# Antibody Fv mutants against an Xre type transcriptional regulator

The target is an Xre type transcriptional regulator from the Rhizobium/Agrobacterium group.

Target sequence: MSRVKDDPSGNAVDVSTLKALSFQERLAIGLRRLKAERGLSNKDLAEQLGVSEAYMSQVTRAMRDVKLSTLDKMQREWNVIIEDLLRVTEDDLSRIEALKAHRGKKKAPETTS

Starting Fv, numbered sequentially along each chain: VH: QVQLVQSGAEVKKPGESVKVSCKASGYTFTEHFIHWVRQAPGQGLEWMGWINIAIGYIQYNEKFKGRVTITADKSTSTAYMELSSLRSEDTAVYYCARGKLALDYWGQGTTVTVSS VL: DIQMTQSPSSLSASVGDRVTITCKASQNVKSFLAWYQQKPGKAPKLLISSATSLQSGVPSRFSGSGSGTDFTLTISSLQPEDFATYFCQQSYSLPPTFGQGTKVEIK

Structure prediction before any mutation:
């Protein structure tokens, strides 16, 4: 029996990792988790939210700043608690790495051999 | 071709458990979810839960949480559903089905009869 | 849970008739709706996903329409193999829920 597993902070990433993540990045990580858990595409999420698929793609890549009213809509339409969606935990470490790798590719230098 | 083959019919007594298997073939097992849906005689369909095979994430219908256990074995491409503390009202045909939003392929069904 | 209510519960029709079955959701499910056909002793078969998308191999006499709360399955010219029970299913919100079914019988 482990009472520590029910502690809200028991699976938290360290503070320095959290401070390195913008809220756009935390939202992108949370959306990638939600998509995986529910088997949803960006098209599905966009339809639920009433936005374009291109908009959802930008949000899931942390390339778009969303309004607070959009967070309200996400909570209502996706039936999520926004604080839980934005909460990054150790279960998200691979999503953090995938997001960083994707954004790093935008500036990859051309090389010749 | 996609195929879901379920284990055979079961007759159980109240208080017992039943474990139904669902062997998938004809597609990459980890690319889809497996759902469990039951149908009591002359009744409609009732969703019990699903498993995302790729990541092991499971969602149960709250009605059955605590009595139903869904698992999968990637090495044998087989999903399982176990229902415990059986009651007579659990008498039904139990289906596994593949899909995420819509269920595009279904197993043949497993009849579970719970009688004293 | 989102309740799905089908109308009618049963109907009698002749071969060649146009058949319309309706499905009403207790709240907005956008286009997250599927239709299934089930024959006695058989598993359900997917006919339509996303309210209007015909599944591969399903005859074009089947069509789906609607969004939000009101949905319709239409069989434009009923064939002998279409006598079955039809179910709608929402996949917008957990748990996914099914309509109670509509039995289409031969007149």
């Amino acid at each position: 029996m482990s009472r520590v597993k029910d502690d809200p902070s028991g699976n938290a990433v360290d503070v320095s990792t959290l401070k390195a993540l913008s809220f756009q990045e935390r939202l992108a990580i949370g959306l990638r988790r939600l998509k995986a858990e529910r088997g949803l595409s960006n098209k599905d999420l966009a339809e639920q939210l009433g936005v374009s698929e291109a908009y959802m793609s930008q949000v899931t890549r942390a390339m778009r700043d969303v309004k607070l009213s959009t967070l309200d809509k996400m909570q209502r339409e996706w039936n999520v608690i926004i604080e839980d969606l934005l909460r990054v935990t150790e279960d998200d470490l691979s999503r953090i790495e995938a997001l960083k790798a994707h954004r790093g590719k935008k500036k990859a230098p051309e090389t010749t051999s | 071709q996609v195929q879901l083959v379920q284990s055979g019919a079961e007759v159980k007594k109240p208080g017992e458990s039943v474990k139904v298997s669902c062997k998938a073939s004809g597609y990459t097992f980890t690319e889809h979810f497996i759902h469990w849906v039951r149908q009591a005689p002359g009744q409609g369909l009732e969703w019990m839960g699903w498993i995302n095979i790729a990541i092991g994430y499971i969602q149960y219908n709250e009605k059955f949480k605590g009595r139903v256990t869904i698992t999968a074995d990637k090495s044998t491409s087989t999903a399982y559903m176990e229902l415990s503390s059986l009651r007579s009202e659990d008498t039904a045909v139990y289906y596994c089905a593949r899909g995420k939003l819509a269920l595009d392929y279904w197993g043949q069904g497993t009849t579970v009869t719970v009688s004293s | 849970d989102i309740q799905m209510t089908q109308s009618p519960s049963s109907l009698s029709a002749s071969v060649g008739d146009r058949v319309t079955i309706t499905c009403k959701a207790s709240q907005n499910v956008k286009s997250f709706l599927a239709w299934y056909q089930q024959k006695p002793g058989k598993a359900p078969k997917l006919l339509i996903s996303s309210a209007t998308s015909l599944q591969s191999g399903v005859p074009s006499r089947f069509s789906g329409s609607g969004s939000g709360t009101d949905f319709t399955l239409t069989i434009s010219s009923l064939q002998p193999e279409d006598f079955a029970t039809y179910f709608c299913q929402q996949s917008y919100s957990l748990p996914p829920t099914f309509g109670q079914g509509t039995k289409v019988e031969i007149k």

Nothing here is measured at the bench: all structures and all effects on binding are computed predictions.

## Mutant 1: VL S31I + VL F32S

In CDR-L1, VL S31 hydrogen-bonds to target E47 through both its backbone and its side chain, while VL F32 rests against target D44, E47 and Q48. The mutant scores far below the starting design, which remains the running best.

No reliable binding pose emerges. Isoleucine lacks the hydroxyl at position 31, and serine cannot cover the target helix as a phenyl ring does, so either change could be responsible.

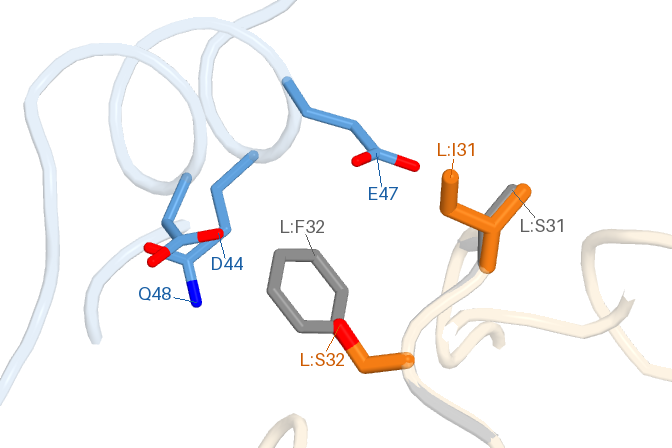
VL S31I + VL F32S overlaid on the earlier pose near target D44, E47 and Q48, with old side chains gray, new ones orange and target residues blue. Throughout, dashed lines are the polar contacts of just the one model drawn; only those that persist from model to model count as bonds in the text.

## Mutant 2: VL S31D + VL Y92F

VL S31 bonds to target E47, and VL Y92, in CDR-L3, lies against target Q48 and hydrogen-bonds to target E77. Predicted affinity decreases relative to the running best, and neither change is kept.

The model cannot place this mutant with confidence. Aspartate would bring a negative charge next to target E47, making repulsion plausible, but its effect cannot be separated from that of the phenylalanine.

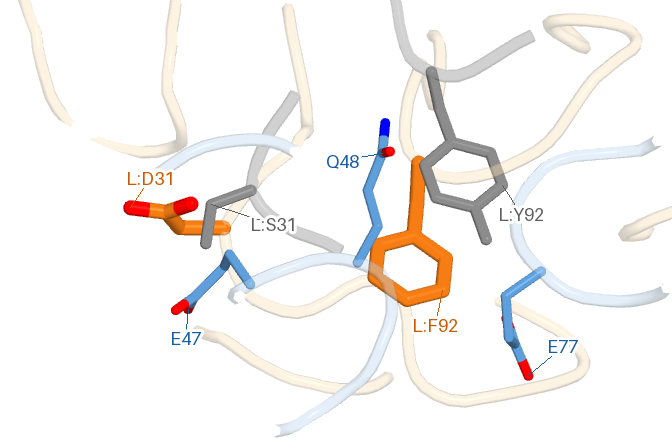
VL S31D + VL Y92F with target E47, Q48 and E77.

## Mutant 3: VL Y92M

Methionine replaces the VL tyrosine that touches target Q48 and bonds to target E77. The change is predicted to improve binding, and this mutant becomes the running best.

VL M92 keeps the contact with target Q48 and gives up the hydrogen bond, which therefore appears dispensable. A slender, flexible side chain may fit this spot more easily than a rigid ring.

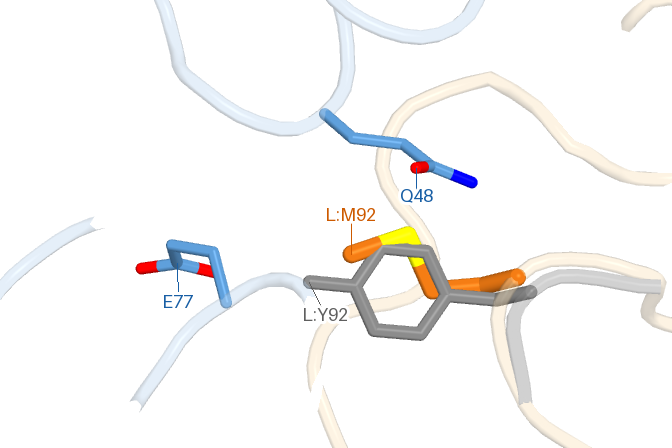
VL Y92M with target Q48 and E77.

## Mutant 4: VH N52Q + VL K30F

VH N52, in CDR-H2, hydrogen-bonds to the backbone of target A36. VL K30, in CDR-L1, bonds to the backbone of target Q48 and forms a salt bridge with target E77. The calculation strongly disfavors the pair, and the running best stands.

There is no dependable pose to inspect. Phenylalanine removes a positive charge that complements an acidic surface, and glutamine may be too long to preserve the backbone bond. Either or both could matter.

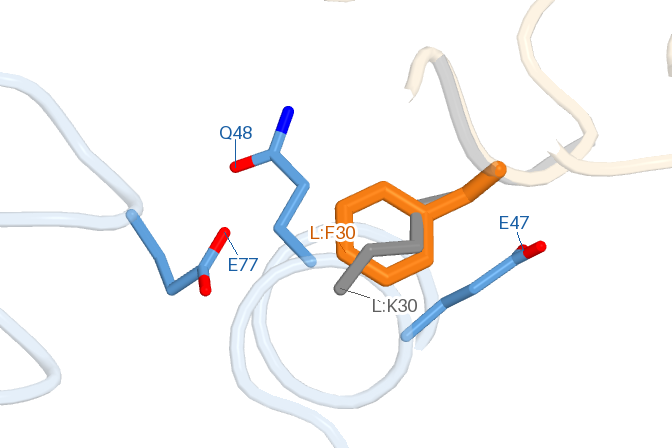
VL K30F overlaid on the earlier pose, with target E47, Q48 and E77.

## Mutant 5: VL S93N

VL S93 sits in CDR-L3 and makes no lasting contact with the target. With asparagine there, the mutant scores about level with the running best, so serine stays.

VL N93 only grazes target E77 and N79. The position seems to lie at the rim of the interface, where exchanging small polar residues has little consequence.

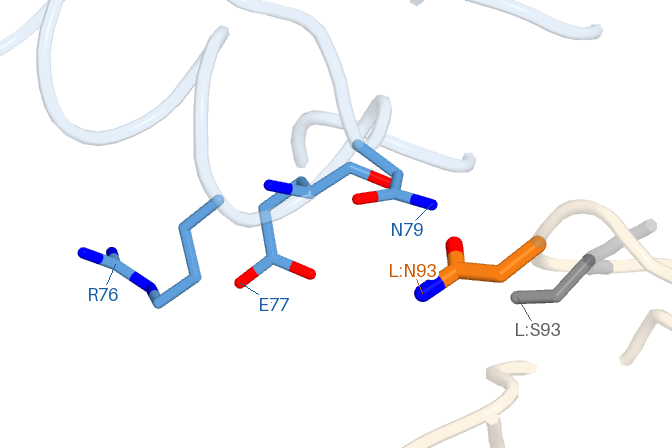
VL S93N with target R76, E77 and N79.

## Mutant 6: VL S31F

This change acts alone on VL S31, the serine whose backbone and hydroxyl both engage target E47. Predicted affinity decreases sharply, and the running best is unchanged.

The binding mode is unresolved, but this time the loss belongs to position 31. Phenylalanine cannot make the side-chain hydrogen bond, and its bulk may also hold the loop too far away for the backbone bond.

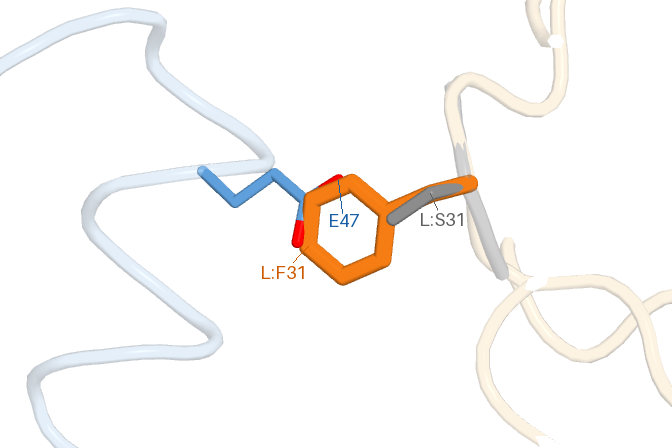
VL S31F overlaid on the earlier pose beside target E47.

## Mutant 7: VH N52W + VL S31E

Both original residues are compact hydrogen-bond partners, VH N52 for the backbone of target A36 and VL S31 for target E47. The mutant scores far below the running best and is dropped.

No trustworthy complex is obtained. Tryptophan may crowd the target backbone, while glutamate would face a like charge. Their shares are unknown, although the result fits a preference for a small, neutral, polar residue at VL 31.

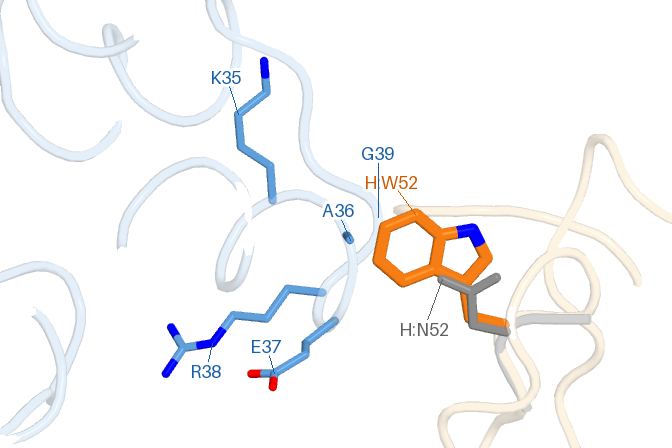
VH N52W overlaid on the earlier pose, with target K35 through G39.

## Mutant 8: VH A102S + VL L94P

Neither VH A102, in CDR-H3, nor VL L94, in CDR-L3, touches the target consistently. Together the changes are strongly favored by the calculation, and both join VL Y92M in the running best.

VL P94 now rests against target R38, whereas VH S102 still has no stable target contact. Hydrogen bonds also appear elsewhere, between VH W50 and the backbone of target E37, and between the backbone of VL M92 and target Q48. Proline may stiffen CDR-L3 in a shape that seats the Fv better. The serine could also act indirectly through CDR-H3, so the gain is credited to the pair.

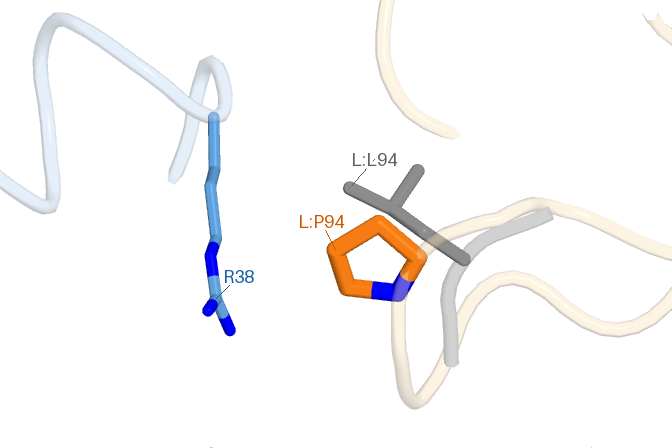
VL L94P with target R38.

## Mutant 9: VH Y57F + VL F32Y

VH Y57, in CDR-H2, leans on target E37, and VL F32 covers target D44, E47 and Q48. One ring loses a hydroxyl and the other gains one. This is predicted to impair binding severely, so the running best holds.

Both rings keep their packing partners, and VL Y32 adds hydrogen bonds to target D44 and E47. However, VH W50 loses its bond to the target E37 backbone, and target E47 loses both the packing of VL K30 and the backbone bond from VL S31. The new bonds may come at the cost of the surrounding fit, though neither change is tested alone.

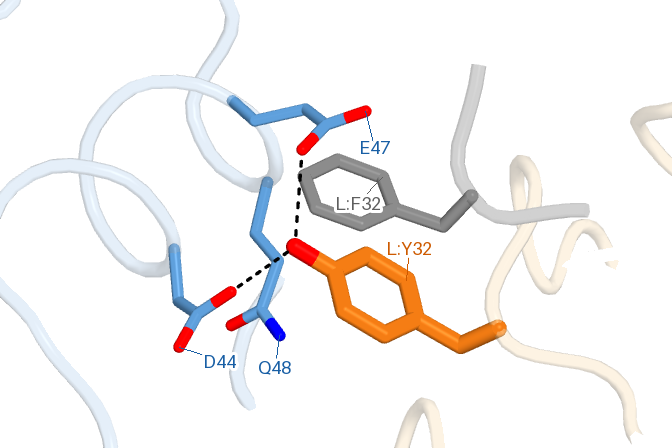
VL F32Y with target D44, E47 and Q48.

## Mutant 10: VH F33N

VH F33, in CDR-H1, lies across target E37, R38 and G39, where a helix runs into a loop. The asparagine mutant scores far below the running best and is set aside.

Its placement on the target is uncertain. A short polar amide probably cannot replace the broad nonpolar face that phenylalanine presents to this helix end.

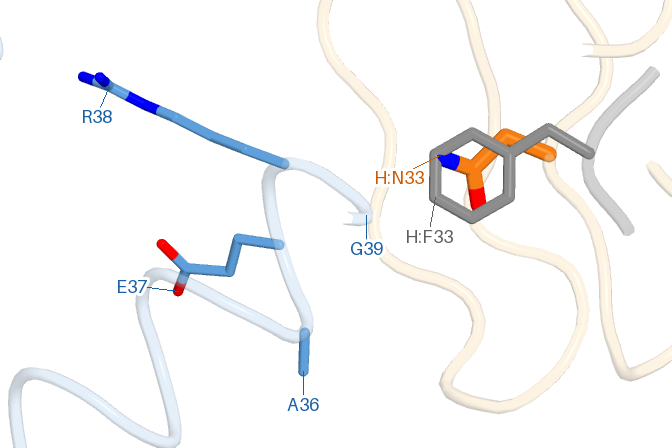
VH F33N with target A36, E37, R38 and G39.

## Mutant 11: VL F32L + VL S91D

VL F32 spans target D44, E47 and Q48, while VL S91, in CDR-L3, just brushes target Q48. A large decrease in predicted affinity follows, and both original residues stay in the running best.

The model settles on no convincing pose. Leucine is hydrophobic but lacks the flat ring, and aspartate adds negative charge near an already acidic helix. Both are plausible causes.

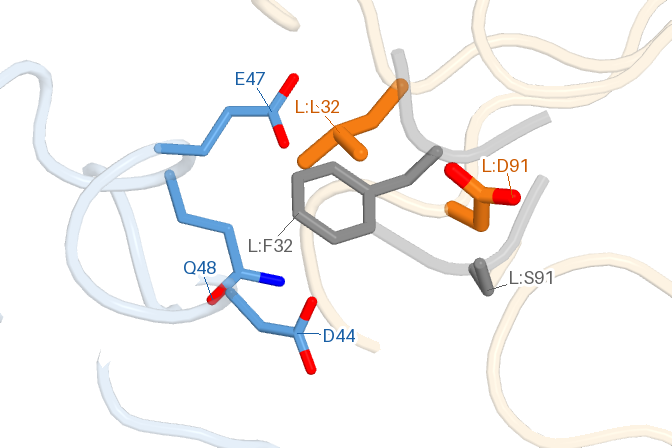
VL F32L + VL S91D with target D44, E47 and Q48.

## Mutant 12: VL M92L

In the running best, VL M92 touches target Q48 and E77, and its backbone hydrogen-bonds to that same glutamine. Leucine is heavily disfavored by the calculation, so methionine is retained.

VL L92 keeps both interactions with target Q48 but no longer packs against target E77, and the pose shifts. The backbone of VL P94 gains a bond to target N79. Meanwhile, the VH W50 bond to target E37 disappears, as do the VL K30 packing and VL S31 backbone bond at target E47. Leucine's branched shape may not fit where the unbranched methionine does, suggesting that hydrophobicity alone is not enough.

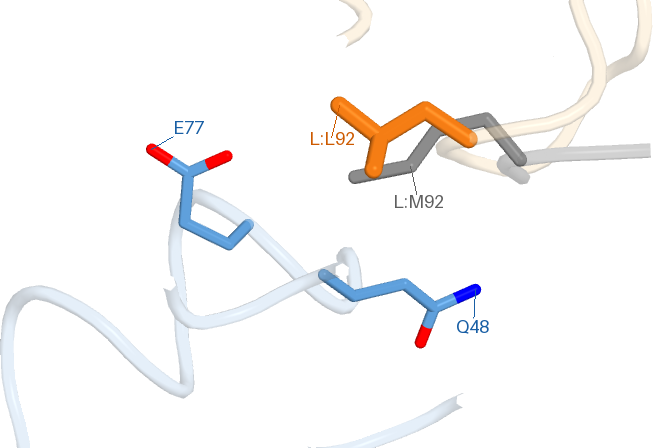
VL M92L with target Q48 and E77.

## Mutant 13: VH F33Y

A hydroxyl is added to the VH ring that covers target E37, R38 and G39. The change is predicted to impair binding greatly and is not carried forward.

Without a credible pose, the reason remains tentative: the hydroxyl may clash or be buried without a partner. Taken with VH F33N, this suggests that the site needs both the size and the nonpolar character of phenylalanine.

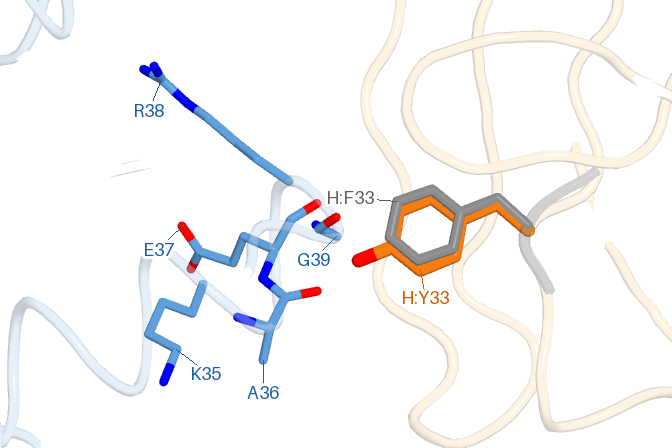
VH F33Y overlaid on the earlier pose, with target K35 through G39.

## Mutant 14: VH W50Y

VH W50, in CDR-H2, hydrogen-bonds to the backbone of target E37 and lies against target R38. Tyrosine scores below the running best, and tryptophan stays.

VH Y50 preserves the hydrogen bond but loses the packing on target R38, while the backbone of VL P94 gains a bond to target N79. The larger indole surface probably supplies contact with the arginine that the extra bond does not make up for.

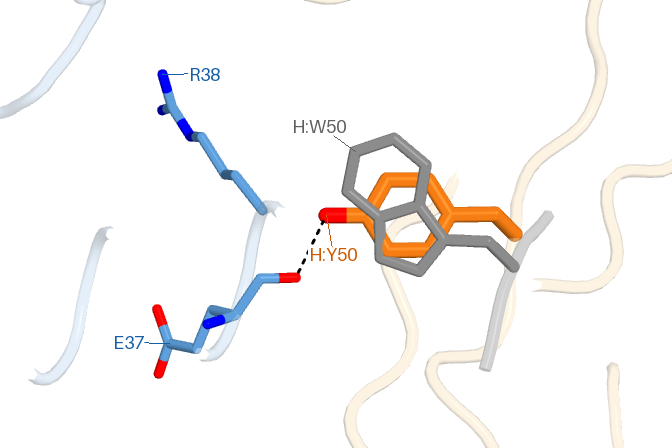
VH W50Y with target E37 and R38.

## Mutant 15: VH N52G + VH L101I

VH N52 bonds to the backbone of target A36, and VH L101, in CDR-H3, meets the target loop residue L40. Predicted affinity decreases, leaving the running best in place.

VH I101 still touches target L40, but VH G52 makes no persistent contact. The VH W50 bond to target E37 and the VL K30 packing on target E47 are also lost. Removing the asparagine amide is a likely contributor, though an effect of isoleucine's different branching cannot be excluded.

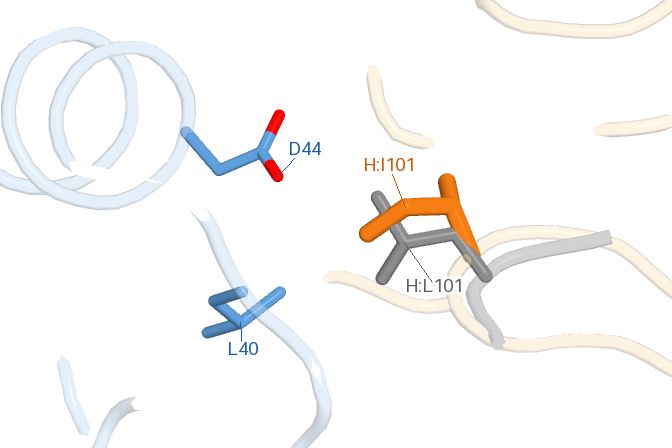
VH L101I with target L40 and D44.

## The overall best design

Mutant 8 is the overall best, carrying VH A102S + VL Y92M + VL L94P. It scores far above the starting design, and its interface is predicted with moderate confidence.

Final sequence: VH: QVQLVQSGAEVKKPGESVKVSCKASGYTFTEHFIHWVRQAPGQGLEWMGWINIAIGYIQYNEKFKGRVTITADKSTSTAYMELSSLRSEDTAVYYCARGKLSLDYWGQGTTVTVSS VL: DIQMTQSPSSLSASVGDRVTITCKASQNVKSFLAWYQQKPGKAPKLLISSATSLQSGVPSRFSGSGSGTDFTLTISSLQPEDFATYFCQQSMSPPPTFGQGTKVEIK

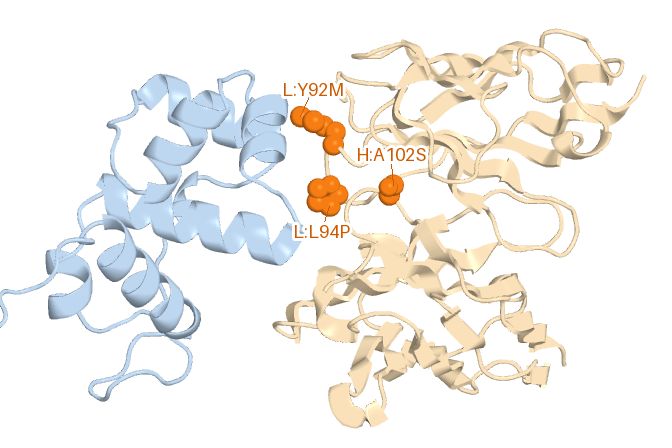
The whole final complex, with the target pale blue, the binder pale orange and the side chains of VH A102S + VL Y92M + VL L94P as orange spheres.

## What this target wants from a binder

Along target A36 to L40, the predictions favor broad packing surfaces combined with hydrogen bonds to the target backbone. Single changes support phenylalanine at VH 33 and tryptophan at VH 50, while support for asparagine at VH 52 comes only from paired changes. VH I55, Y57, K100 and L101 complete this patch. Proline at VL 94 reaches target R38 and is favored together with serine at VH 102.

Around target D44, E47, Q48 and E77, the predictions favor a small hydrogen-bonding serine at VL 31 and a flexible, unbranched methionine at VL 92. Paired changes also point, less firmly, to a positive lysine at VL 30 and a phenyl ring at VL 32.

The calculations argue against bulk at VL 31, leucine at VL 92, polar groups at VH 33 and, probably, acidic residues at VL 31 or VL 91. An added hydrogen bond does not ensure higher predicted affinity: mutants that gain one while losing established contacts are disfavored.